Biochemist: The target is BolA-like protein 3 from Rhabditidae, with this sequence: MIRSARQALFASFRLHSSCCGHELTAAEQKMKEMLEKGIEGCTKVEVHDISNGCGSMYDVVVEATSFKGKAKVAQHKIVTGILREQIKDMHGLTIKTKAAS

The binder is a nanobody of 124 residues, and its starting sequence is: EVQLLESGGGEVQPGGSLRLSCAASGFTLSNEMMSWYRQAPGKQREWVSTIQSGGSLEYAESVKGRFTISRDNAKNTLYLQMSSLRAEDTAVYYCATIVVEPDDWAGSVAKLYWGQGTLVTVKP

Where on the target does it sit?

Structural biologist: It covers a helical stretch, from target Lys72 to Lys88, and the neighboring strand, from Gly92 to Thr97. The loop between them contributes Met90 and His91. Numbering is sequential along each chain, with no antibody scheme. The structures and the direction of every binding change are computed, and no measurement confirms them. Each variant is compared with the parent sequence, meaning the best design so far.

Biochemist: What does A110F do in the binder's CDR3 loop?

Structural biologist: It is predicted to be harmful. Binder Ala110 rests against target His76, and its backbone hydrogen bonds to that of target Ile95. The variant has no reliable placement, so I can only infer that a phenyl ring is too bulky for this spot between helix and strand.

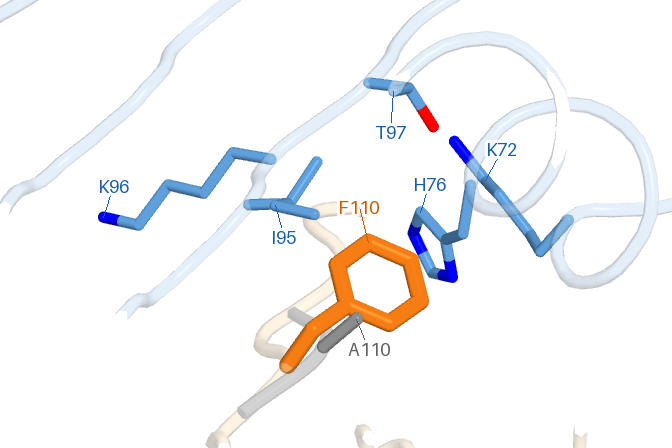
A110F laid onto the parent's pose near target His76, Ile95 and Lys96, with the old side chain gray, the new one orange and target residues blue. Each close-up shows one of several predicted models, with close polar atoms joined by dashes; a bond that most other predictions lack is treated as absent in the text.

Biochemist: And S108N, in the same loop?

Structural biologist: The calculation disfavors it. Binder Ser108 only grazes target Lys72, His76 and Lys96. With asparagine, the arrangement of the complex is uncertain, and those faint contacts don't explain why.

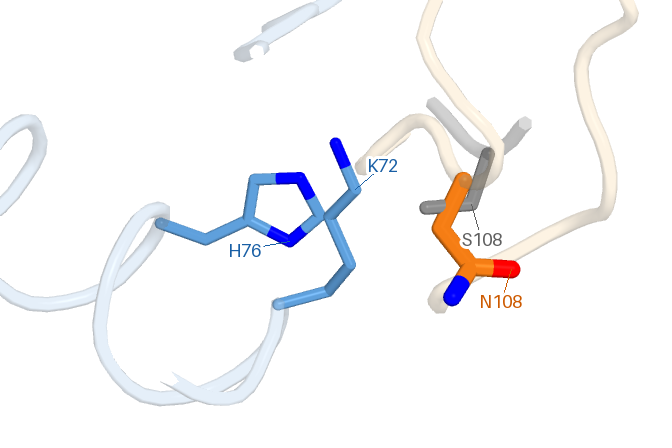
S108N beside target Lys72 and His76.

Biochemist: How does L112I fare, toward the end of CDR3?

Structural biologist: It is predicted to be harmful. Binder Leu112 lies against target Ile87 and Leu93 and shares a backbone hydrogen bond with the latter. The variant cannot be positioned with confidence. Isoleucine is similarly hydrophobic but branches closer to the backbone, so shape may matter here.

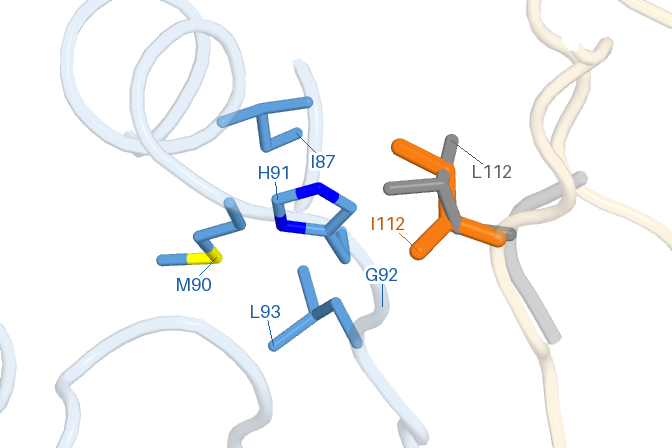
L112I with target Ile87, Met90, His91, Gly92 and Leu93.

Biochemist: What about A106R, in the middle of CDR3?

Structural biologist: That substitution is disfavored. Binder Ala106 touches target Lys96, and its backbone hydrogen bonds to target Lys72. No trustworthy pose emerges for arginine, but a positive charge near two lysines is plausibly repelled.

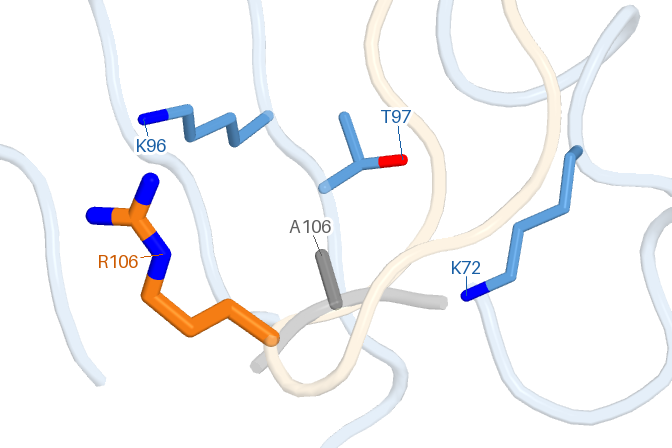
A106R near target Lys72, Lys96 and Thr97.

Biochemist: Back at binder position 108, what does S108F do?

Structural biologist: It is predicted to be harmful. Serine's light contact with the target gives way to a complex too uncertain to interpret. Both a small amide and a large ring fare poorly in this parent, with no clear structural cause.

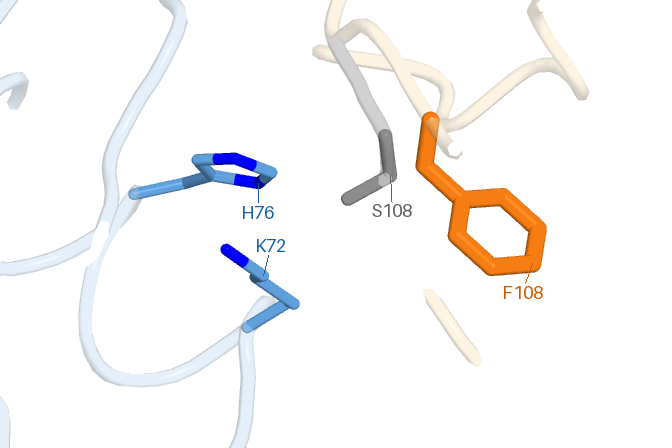
S108F laid onto the parent's pose, beside target Lys72 and His76.

Biochemist: How about D103E, also in CDR3?

Structural biologist: The calculation disfavors it. Binder Asp103 leans on target Lys96 and forms a salt bridge with it. Glutamate keeps the charge and adds a methylene, yet yields no dependable pose, which suggests that charge alone is not enough.

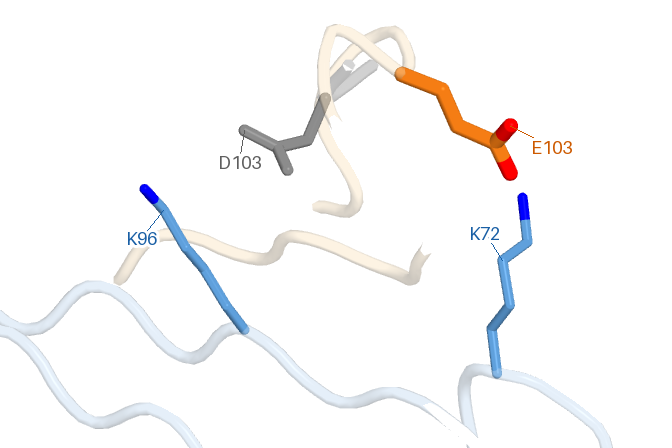
D103E with target Lys72 and Lys96.

Biochemist: And D103G?

Structural biologist: It too is predicted to be harmful, and its placement is unresolved. Glycine removes the carboxylate that pairs with target Lys96 and may loosen the loop. Aspartate seems to suit this parent in both length and charge. The starting design remains the parent sequence.

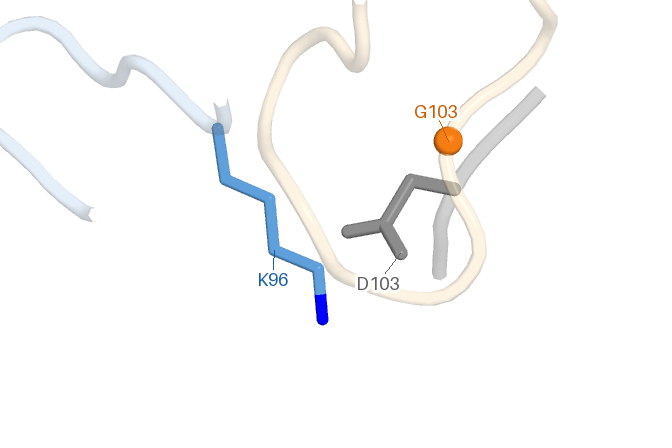
D103G next to target Lys96.

Biochemist: What happens with M33D, in CDR1?

Structural biologist: It is strongly favored by the calculation. Binder Met33 has no consistent contact with the target, whereas Asp33 forms a salt bridge with target Lys77. The likely benefit is that a short acidic side chain gives CDR1 a hold on the helix's positive charge. This variant becomes the parent sequence.

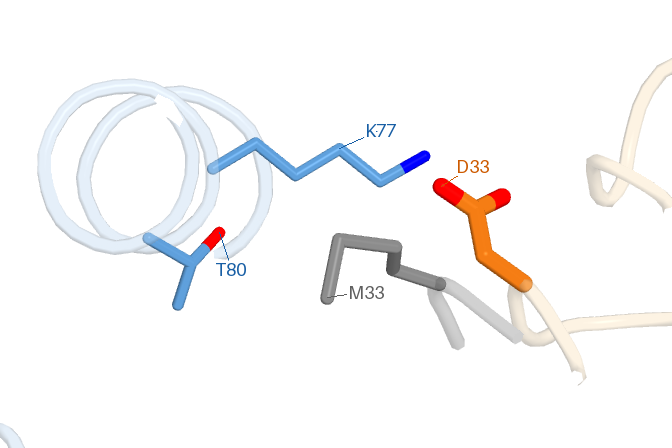
M33D with target Lys77 and Thr80.

Biochemist: On that parent, what does L112F do?

Structural biologist: It is predicted to be harmful. Here binder Leu112 nestles against target Met90 and Leu93. Phenylalanine keeps the packing and backbone hydrogen bond with Leu93 but loses Met90. Taken with the isoleucine result, this suggests that the hydrophobic patch prefers leucine's particular shape.

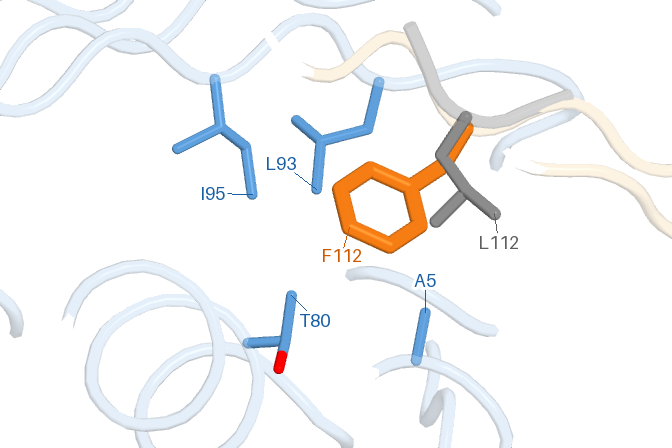
L112F, with the old binder laid onto the new pose, among target Ala5, Thr80, Leu93 and Ile95.

Biochemist: And next door, K111T?

Structural biologist: The calculation disfavors it. Binder Lys111 lies along target Thr94, while threonine only brushes Leu93 and Thr94. A backbone hydrogen bond from binder Trp105 to target Lys98 also disappears. Lysine's long aliphatic stem probably covers the strand better than a short, branched side chain can.

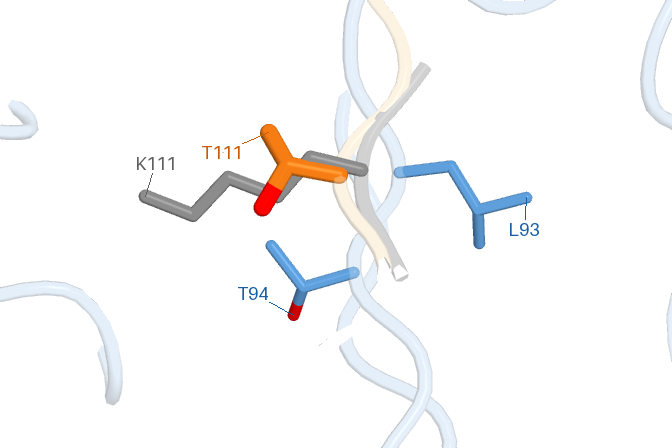
K111T beside target Leu93 and Thr94.

Biochemist: What is the prediction for A106Y?

Structural biologist: It is predicted to be helpful. Binder Tyr106 keeps alanine's backbone hydrogen bond to target Lys72 and its contact with Lys96, and also reaches target Val61 and Lys98. An aromatic ring can lie against lysine stems without bringing the positive charge that arginine does. Binder Asp103 and Trp105 both lose contact with Lys96, salt bridge included, but the new packing apparently outweighs that. A106Y joins M33D in the parent sequence.

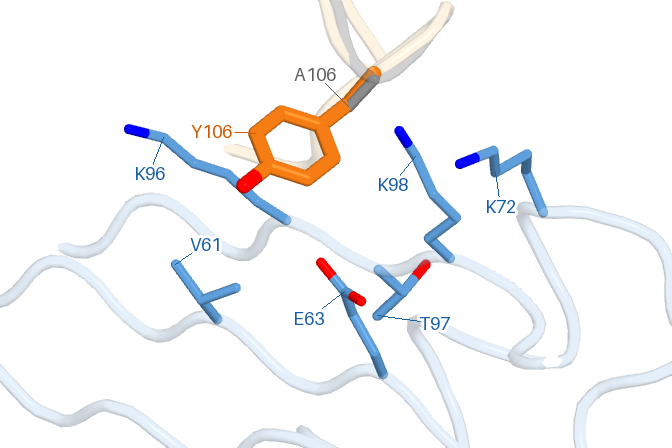
A106Y among target Val61, Glu63, Lys72, Lys96, Thr97 and Lys98.

Biochemist: How does A110L compare with that parent?

Structural biologist: It is strongly disfavored. Binder Leu110 retains the contact with target His76 and the backbone bond to Ile95, and adds packing against Ile95. Elsewhere, though, binder Asp33 loses target Lys77, binder Ile98 loses target Thr80, and binder Val109 loses target Thr94. New contacts from binder Trp105 and Trp114 evidently don't compensate. As with phenylalanine, I infer that bulk here disturbs how the whole nanobody sits.

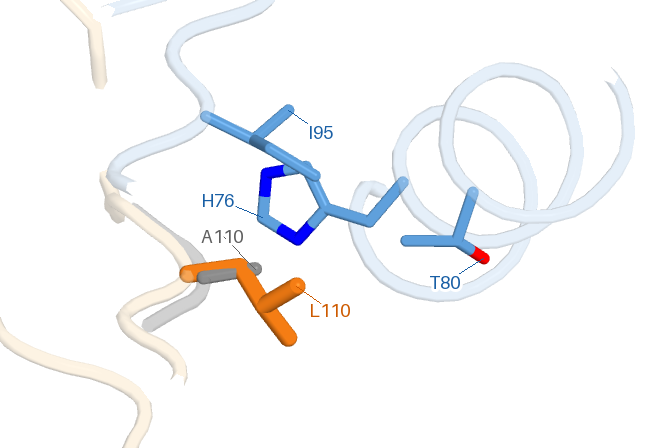
A110L with target His76, Thr80 and Ile95.

Biochemist: And A110S?

Structural biologist: It is predicted to be harmless, with no real gain. Binder Ser110 keeps alanine's contacts, hydrogen bonds to target His76 and touches Ile95. Other contacts are traded: for example, target Lys77 gains a backbone hydrogen bond from binder Asn31 but loses its salt bridge with binder Asp33, and binder Glu58 approaches the like-charged target Glu85. A small side chain seems to fit, and the parent sequence keeps alanine.

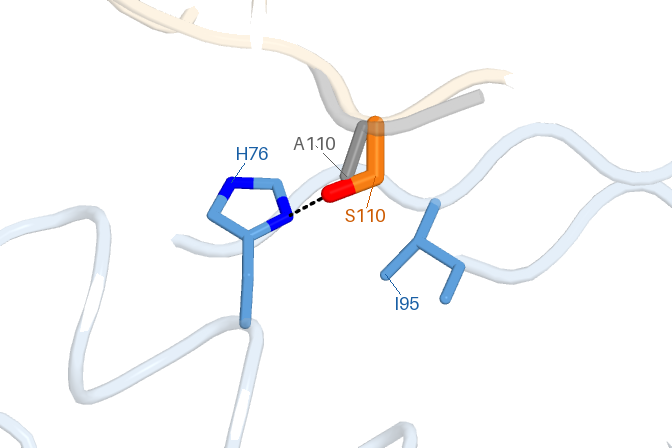
A110S beside target His76 and Ile95.

Biochemist: What does S108Q do?

Structural biologist: The calculation finds it about neutral, so serine stays. Where binder Ser108 skims target Lys72 and His76, glutamine settles against Lys72. Binder Gln44, in the framework, also gains a hydrogen bond to target Asp89. The contacts don't explain why glutamine is tolerated when asparagine and phenylalanine are not, and those variants have a different parent.

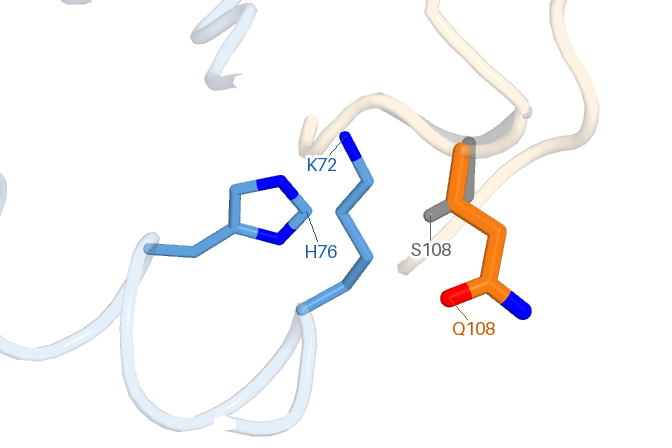
S108Q near target Lys72 and His76.

Biochemist: What about V100E, early in CDR3?

Structural biologist: It is favored by the calculation. Binder Val100 hardly reaches target Val73 and His76, while glutamate packs against both and hydrogen bonds to His76. Its extra length and polar tip probably suit this part of the helix.

The surrounding contacts shift too. Target Lys77 now pairs with binder Glu32 and the backbone of Asn31, in place of Asp33, and binder Arg45 meets target His91. Binder Tyr106 loses target Val61, and binder Leu112 loses target Ile87. V100E is carried into the parent sequence.

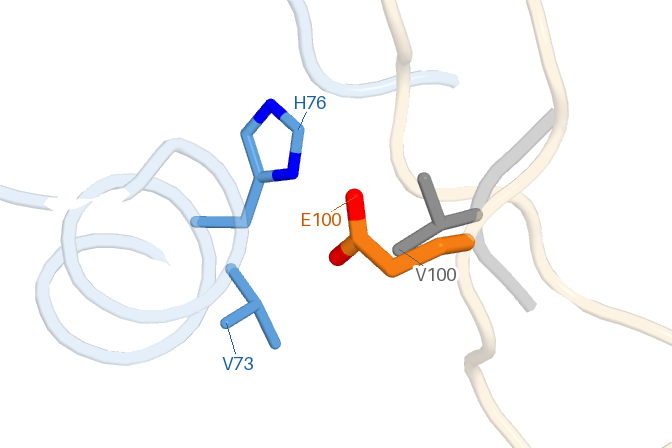
V100E with target Val73 and His76.

Biochemist: And D33E, back in CDR1?

Structural biologist: It is predicted to be harmful. In this parent, binder Asp33 forms a salt bridge with target Arg84, but Glu33 finds no lasting partner. The bridges from binder Glu32 to target Lys77 and from binder Glu58 to target Lys88 also go, as does binder Arg45's contact with target His91. Added contacts at binder Ser108 and Lys111 don't offset this. Position 33 appears to need its charge at aspartate's shorter reach, so Asp33 stays.

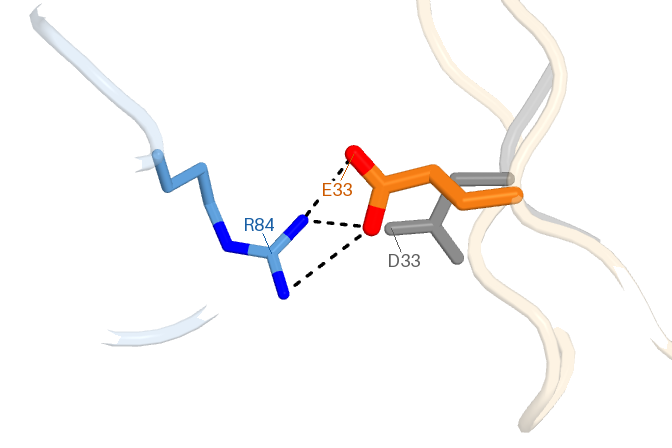
D33E next to target Arg84.

Biochemist: Which design comes out best overall?

Structural biologist: The one carrying M33D, A106Y and V100E. The calculation strongly favors it over the start, and its interface is predicted with confidence. Its sequence is: EVQLLESGGGEVQPGGSLRLSCAASGFTLSNEDMSWYRQAPGKQREWVSTIQSGGSLEYAESVKGRFTISRDNAKNTLYLQMSSLRAEDTAVYYCATIVEEPDDWYGSVAKLYWGQGTLVTVKP

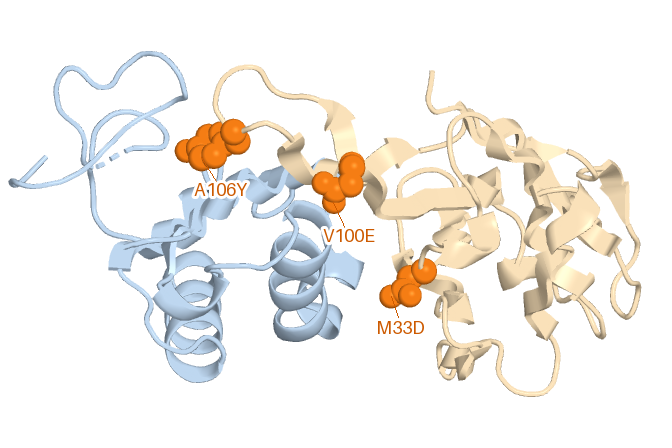
The whole final complex, with the target pale blue, the binder pale orange and the side chains from M33D, A106Y and V100E as orange spheres.

Biochemist: So what does this target want from a binder?

Structural biologist: The predictions favor a CDR3 that pairs with the target's strand, through backbone hydrogen bonds from binder positions 110 and 112 to target Ile95 and Leu93. They prefer alanine or serine at 110, lysine over threonine at 111, and leucine at 112. Around that core, tyrosine at binder 106 lies against target Lys96, binder Ile98 covers target Thr80 and Ile87, and binder Trp114 meets target His91.

Along the helical stretch, they favor acidic side chains of suitable length. Binder Glu100 engages target His76, while binder Glu32, Asp33 and Glu58 pair with the basic row of target Lys77, Arg84 and Lys88.

They disfavor bulk at binder 110, isoleucine or phenylalanine at 112, arginine at 106, and methionine or glutamate at 33. At least in the starting design, they also disfavor glutamate or glycine at 103 and asparagine or phenylalanine at 108. Even substitutions that preserve charge or hydrophobicity can be predicted to be harmful, so length and branching deserve equal attention.